# Designing a nanobody against a helix-turn-helix protein

The target is a helix-turn-helix type 11 domain-containing protein from Denitrovibrio acetiphilus, possibly a single domain of it.

Target sequence: MEKAERNIIVNEYYEPSKPDFMDKKRLAEELCVSTQTIDNFVKSMKFKEEVHYIREKRILRFYYPQIRKDFAPKLASL

Starting nanobody: QVQLQESGGGLVQAGGSLRLSCAASGNTESIYSTGWYRQAPGKEREFVAGIFREYTSYADSVKGRFTISRDNAKNTVYLQMNSLKPEDTAVYYCAAFQFYSSRHYWGQGTQVTVSS

Computed backbone of the complex, before any changes:
């Protein structure tokens, strides 16, 4: 993953779009948390199977659009 | 647009403490996640600590020594670094993320140097 080099307010045309499905490491980066914190969200059911992620054998694939929808500050809080 | 400004770096002896600050300005209402990353020369940037909503998170290498906190009235996030070790020497970057944008905002970095 590249990203550290694009830290400025100009020229966003080269910033890659966020993928809909993320592995745990990528999601942890998007949320500024450790992967252990992502694991804890799964264990505590803050992230729910078939809503926020799907399980394929030993691999979790996180569905970022639903996570964003459910965990963003709701517009009602504004 | 969001602007991030780090401060509080410097030279400190091993075992000492520093507190880093990350002041945010601009359209800060849409920021949901703020964190600290660090990069030593010749190494990849690594996660240090972050705040996501009410949750805090730490890299294993800093747990128990570093504490992240936020003052929403000042739009500022702090990293209190205690029991510093030479391996903590790095440029520390503040980063902020918005859910509805593909933009990542980063500060210019502040140098932390821990001498033995």
């Amino acid at each position: 993953m590249e990203k550290a080099e694009r830290n400025i307010i100009v020229n966003e045309y080269y910033e890659p779009s966020k993928p809909d499905f993320m592995d745990k490491k990528r999601l942890a980066e998007e949320l500024c948390v450790s992967t252990q914190t992502i694991d804890n969200f799964v264990k505590s059911m803050k992230f729910k199977e078939e809503v926020h992620y799907i399980r394929e054998k030993r691999i979790l694939r996180f569905y970022y659009p639903q996570i964003r929808k459910d965990f963003a500050p709701k517009l009602a809080s504004l | 647009q969001v602007q991030l400004q780090e401060s509080g770096g410097g030279l400190v002896q091993a075992g000492g403490s520093l507190r880093l600050s990350c002041a945010a300005s601009g359209n800060t209402e849409s920021i949901y996640s703020t964190g600290w990353y660090r990069q030593a020369p010749g190494k990849e940037r690594e996660f240090v600590a972050g705040i996501f909503r009410e949750y805090t998170s730490y890299a294993d290498s800093v747990k128990g020594r570093f504490t992240i906190s936020r003052d929403n009235a000042k739009n500022t996030v702090y990293l209190q670094m205690n029991s510093l070790k030479p391996e903590d020497t790095a440029v520390y970057y503040c980063a902020a993320f918005q859910f509805y944008s593909s933009r990542h905002y980063w500060g210019q970095g502040t140098q932390v140097t821990v001498s033995s």

In the starting complex, the binder's F52, in CDR2, rests on a hydrophobic patch formed by target L31, V33, F41 and F71. Binder S57 hydrogen-bonds to target S34 and T37, while framework F47 covers the target's C32–S34 loop. CDR3 reaches target K18, E30 and the stretch from R68 to P73.

Nothing here is measured in the lab: structures and outcomes alike are computed. Each variant is built on, and compared with, the best so far, called the working design. Numbering runs sequentially along each chain rather than following an antibody scheme.

## 1. S102N

The S102N variant is predicted to bind about as tightly as the starting design. In CDR3, S102 only grazes target E15, P16 and K18. Asparagine packs against E15, K18 and R68 and hydrogen-bonds to K18 and Y64. However, the pose shifts and binder S57 loses a bond to target S34, which may offset these gains. Serine stays.

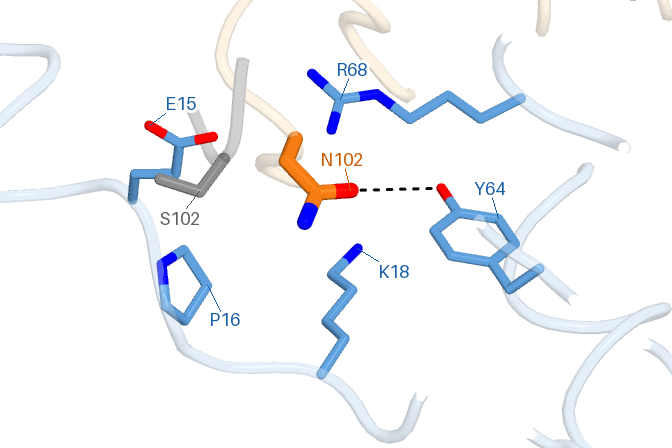
S102N near target K18, Y64 and R68, with the old side chain gray, the new one orange and target residues blue. Here and below, any dashes link polar atoms that lie close in one sampled model; some don't hold up in repeat predictions, and the text doesn't count them.

## 2. F97L/Y100S/H104M

Were the binder to take on F97L/Y100S/H104M, the predicted result would be weaker binding. Of these CDR3 residues, F97 lies against target E30, while Y100 and H104 touch the target only lightly. The variant has no reliable pose, and the loss cannot be assigned to any one mutation. None is kept.

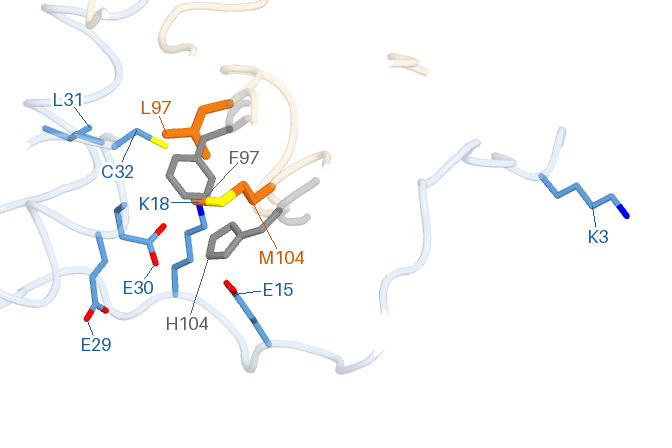
F97L and H104M beside target K18, E30 and L31.

## 3. S33R

S33R is classed as reducing predicted affinity. The small CDR1 serine sits against target C32, where a long, charged arginine probably lacks room, though no dependable pose confirms this. The working design is unchanged.

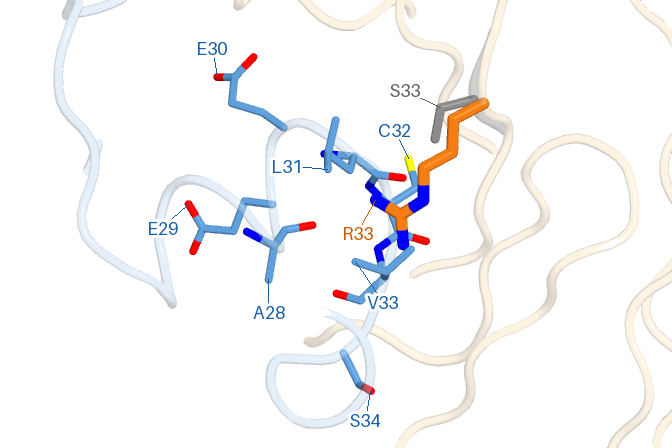
S33R, overlaid on the earlier pose, near target L31, C32 and V33.

## 4. S102G

The computed change for S102G is a decrease in binding, and it is discarded. Serine's slight contacts near target K18 explain little, and the variant's placement is uncertain. Since asparagine is tolerated here, glycine may make CDR3 too flexible or remove a useful polar group.

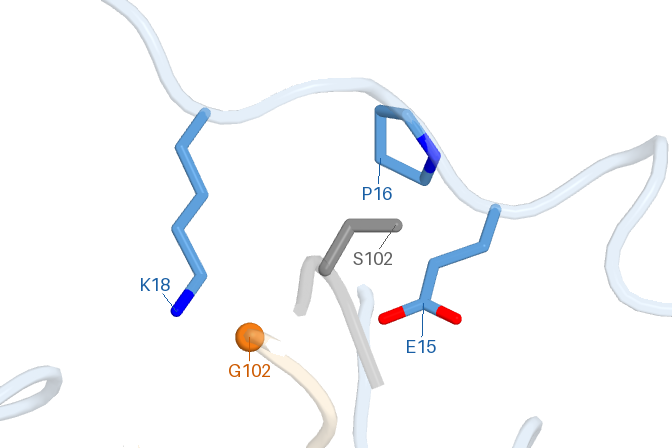
S102G, overlaid on the earlier pose, with target E15, P16 and K18.

## 5. R53V

R53V is expected to bind more tightly than the working design. In CDR2, R53 packs on target F71 and hydrogen-bonds to its backbone. Valine gives up that bond but touches both F71 and L75, and binder Y32 now reaches L75 too. A compact nonpolar side chain appears to suit this greasy surface, even though binder F99 loses its bond to target R68. R53V is carried forward.

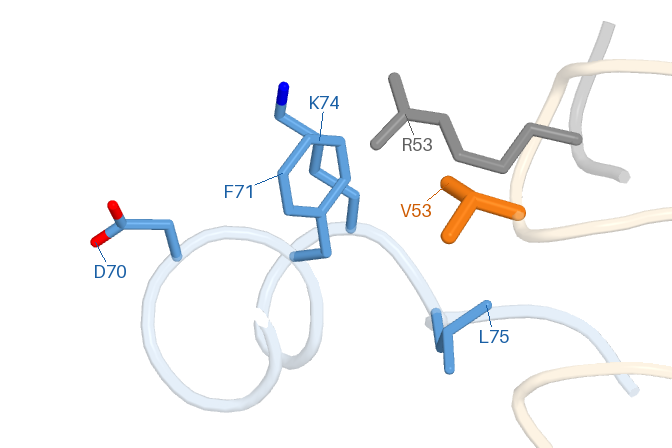
R53V beside target F71 and L75.

## 6. E29I/S57V/Y100E

With E29I/S57V/Y100E, the prediction is a large loss of binding. Binder E29, in CDR1, has no steady contact, Y100 leans on target R68, and S57 hydrogen-bonds to target S34 and T37. Valine has no hydroxyl for those bonds, making it a plausible culprit, but the mutations arrive together and yield no credible pose. All are dropped.

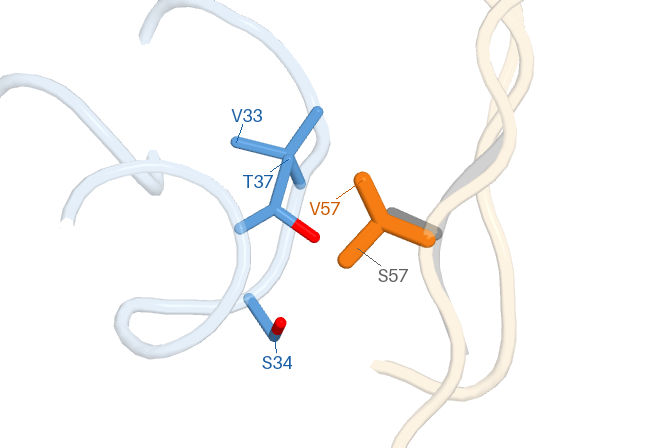
S57V, overlaid on the earlier pose, with target V33, S34 and T37.

## 7. Y32L/Q98D/F99A

Y32L/Q98D/F99A ranks as strongly enhancing predicted affinity. In CDR1, leucine trades tyrosine's contact with target L75 for F71 and P73. In CDR3, D98 has no steady partner, where glutamine brushed target K18. A99 keeps phenylalanine's contact with target A72, gives up packing on R68 and L75, and hydrogen-bonds to R68 through its own backbone.

The pose shifts, and binder S102 gains bonds to target K18 and Y64. Removing two bulky rings may let the loops settle more snugly, although no single mutation can be credited. All three join the working design.

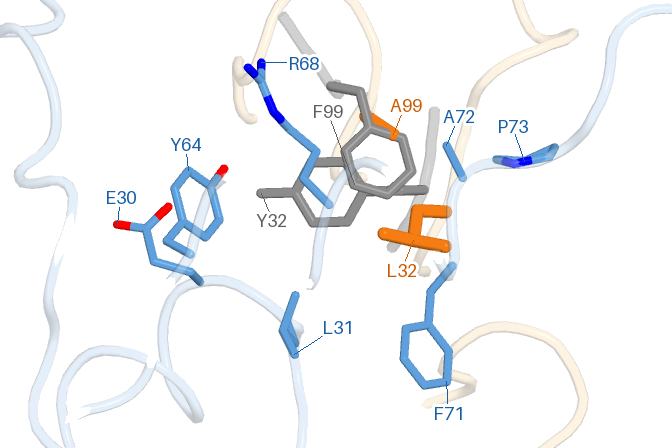
Y32L and F99A near target R68, F71, A72 and P73.

## 8. S57T

For S57T, computed binding falls sharply, and no trustworthy pose emerges. Serine fits against target V33 and T37 while hydrogen-bonding to T37 and to both the backbone and side chain of S34. Threonine retains the hydroxyl, so its extra methyl group probably crowds the site or misaligns those bonds. Valine, tried earlier, has the same branched shape. S57 stays.

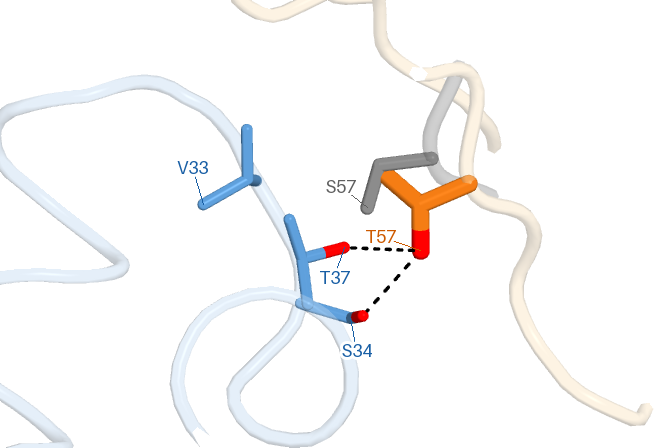
S57T against target V33, S34 and T37.

## 9. F52I

The F52I variant is predicted to bind more tightly. Isoleucine preserves phenylalanine's packing on target L31, V33 and F41 but not on F71. Elsewhere, binder F97 gains target R68 and binder H104 bonds to target K18, while binder S33 and V53 lose contacts. The patch evidently does not require a ring, and a smaller group may help CDR3 seat itself. F52I is kept.

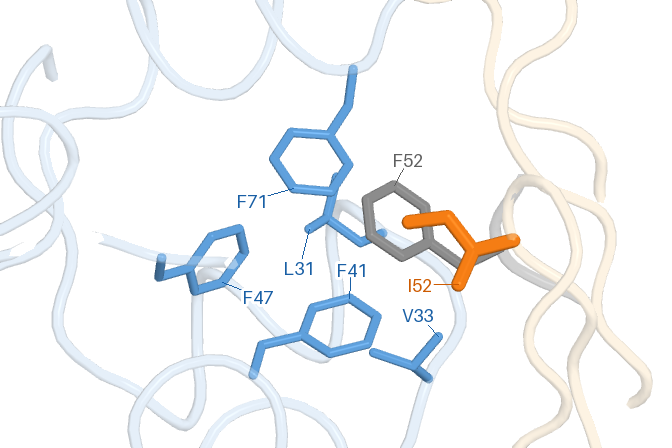
F52I among target L31, V33, F41 and F71.

## 10. E29L/F97L/Y100R

Were the binder to adopt E29L/F97L/Y100R, predicted binding would stay about the same. Binder position 29 remains peripheral. L97 keeps target L31 but lets go of Y64 and R68. R100 touches target L78, abandoning tyrosine's packing on A72 and L75 and its bond to the P73 backbone. Meanwhile, binder L32 gains target R68, and binder I52 and V53 regain F71. Gains and losses may cancel, and the working design stands.

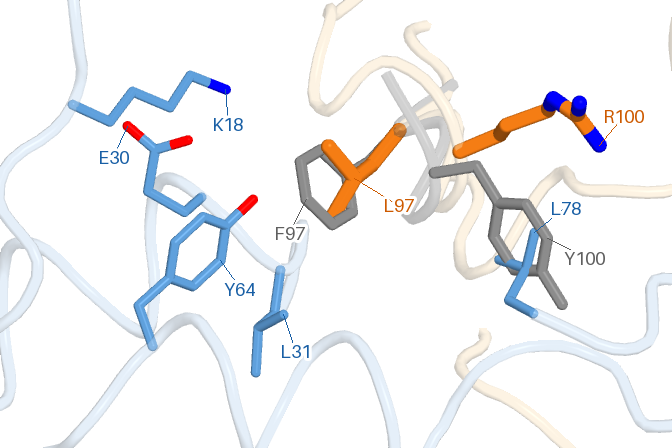
F97L and Y100R with target L31, Y64 and L78, the old binder overlaid on the new pose.

## 11. H104N

H104N is classed as greatly reducing predicted affinity and is rejected. By now, this CDR3 histidine hydrogen-bonds to target K18 and the E30 backbone, and also packs on E30. Asparagine is polar too, but shorter and without a ring, so it may be unable to bridge the two. No reliable pose is available to check this.

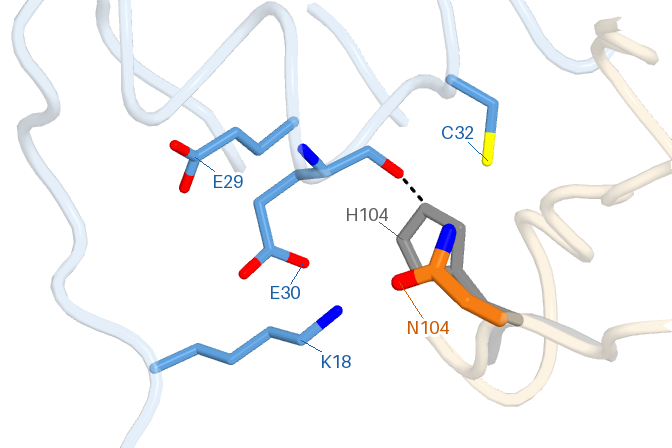
H104N near target K18 and E30.

## 12. E29M/G35T/S102G

The computed change for E29M/G35T/S102G is a steep drop in binding, with no convincing pose. In the binder's CDR1, E29 only skims target P73 and L75, and G35 skims C32. Binder S102 bonds to target K18 and Y64 and packs on R68. S102G is already unfavorable alone and likely contributes, though the other two may as well. None is retained.

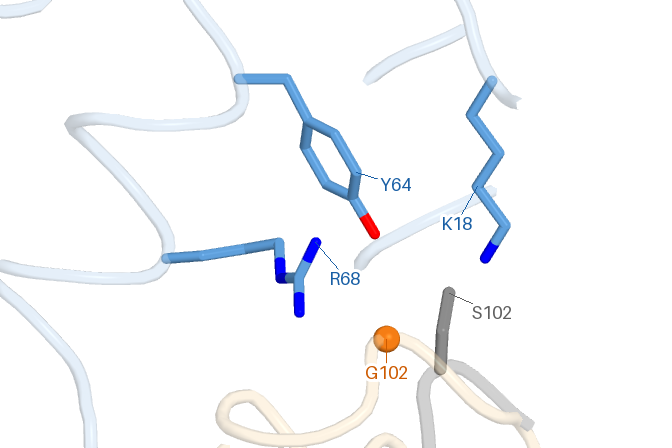
S102G with target K18, Y64 and R68.

## 13. I31Y

I31Y is expected to bind far less tightly than the working design. This CDR1 isoleucine hardly meets target P73, and the variant cannot be placed with confidence, so contacts do not explain the loss. A large ring might disturb the loop's shape. I31 stays.

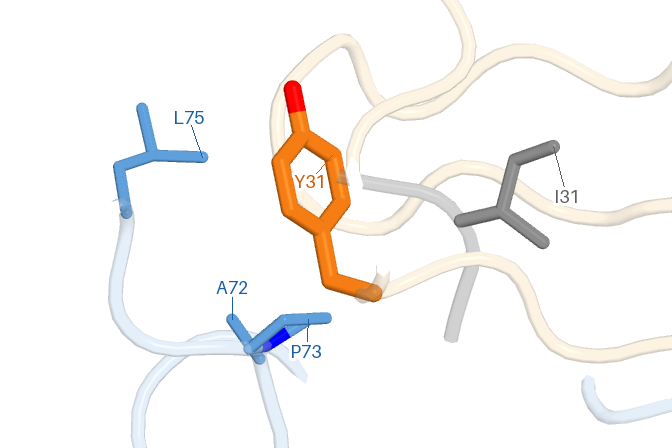
I31Y, overlaid on the earlier pose, near target A72, P73 and L75.

## 14. L32R/I52L/Y100F

With L32R/I52L/Y100F, the prediction is much weaker binding. Arginine brings charge to where L32 meets target F71. Leucine changes the branching of the side chain on target L31, V33 and F41. Phenylalanine lacks the hydroxyl that presumably bonds Y100 to the target's P73 backbone. Any of these could matter, and no clear pose separates them. The set is discarded.

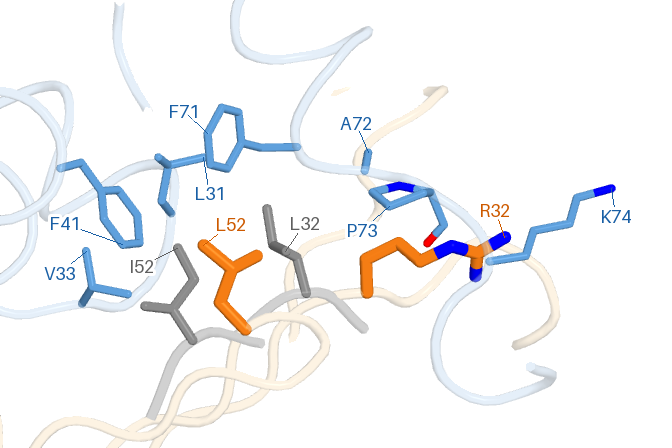
L32R and I52L near target L31, V33, F41 and F71.

## 15. Y55D

Y55D ranks as roughly neutral for predicted affinity. In CDR2, tyrosine packs on target F41 and K46. Aspartate still touches F41 and forms a salt bridge with K46, apparently an even exchange for the ring's packing. A hydrogen bond to target K18 also passes from binder H104 to S102. Y55 is retained.

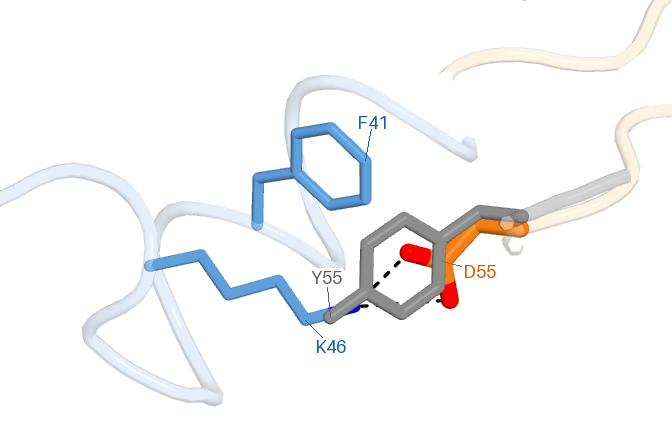
Y55D beside target F41 and K46.

## 16. F97L

For F97L alone, computed binding increases, and the mutation is kept. Leucine holds target L31 while releasing Y64 and R68, and binder S102 loses its bond to Y64. In return, binder L32 reaches target R68, and binder I52 and V53 pack on F71. The smaller side chain seems to improve its neighbors' fit. Variant 10 has the same gains without improving, which suggests that E29L, Y100R or both cancel the benefit.

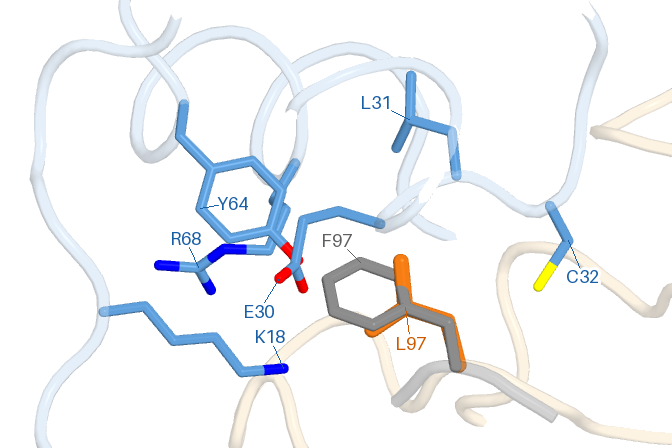
F97L near target L31, Y64 and R68.

## What this target wants from a binder

The best design is variant 16, which carries Y32L/F52I/R53V/F97L/Q98D/F99A. It has a confidently modelled interface and is predicted to bind far better than the start.

Final sequence: QVQLQESGGGLVQAGGSLRLSCAASGNTESILSTGWYRQAPGKEREFVAGIIVEYTSYADSVKGRFTISRDNAKNTVYLQMNSLKPEDTAVYYCAALDAYSSRHYWGQGTQVTVSS

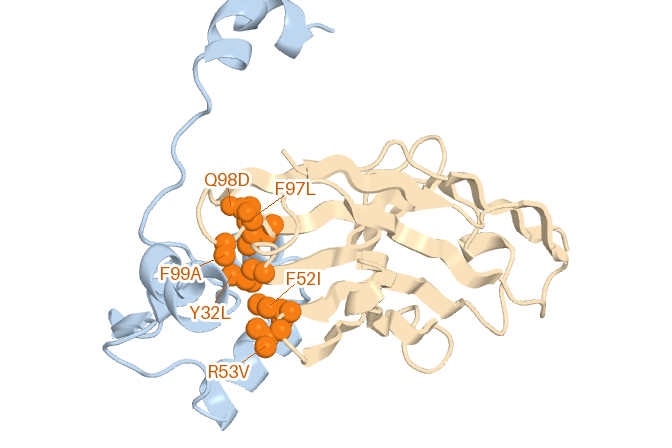
The final complex, with the target pale blue, the binder pale orange and side chains that differ from the start as orange spheres.

The predictions favor compact aliphatic side chains on the hydrophobic surface around target L31, V33, F41 and F71. Binder I52, V53 and L97 each improve on a larger residue when introduced singly. L32, D98 and A99 are supported only as a group.

Around this core, the predictions favor keeping well-fitted polar residues in the binder: serine at 57 for target S34 and T37, histidine at 104 for target K18 and E30, and serine at 102 near target K18 and Y64, where asparagine is also tolerated early on. Binder F47 covers the target's C32–S34 loop and Y100 covers A72, L75 and A76, though neither is tested alone. Position 55 accepts tyrosine or aspartate opposite target K46.

The changes to avoid, by these predictions, are branching at binder position 57, glycine at 102, asparagine at 104, arginine at 33 and tyrosine at 31. On this target, modelled binding seems to depend more on how the loops fit together than on how many contacts any one side chain makes.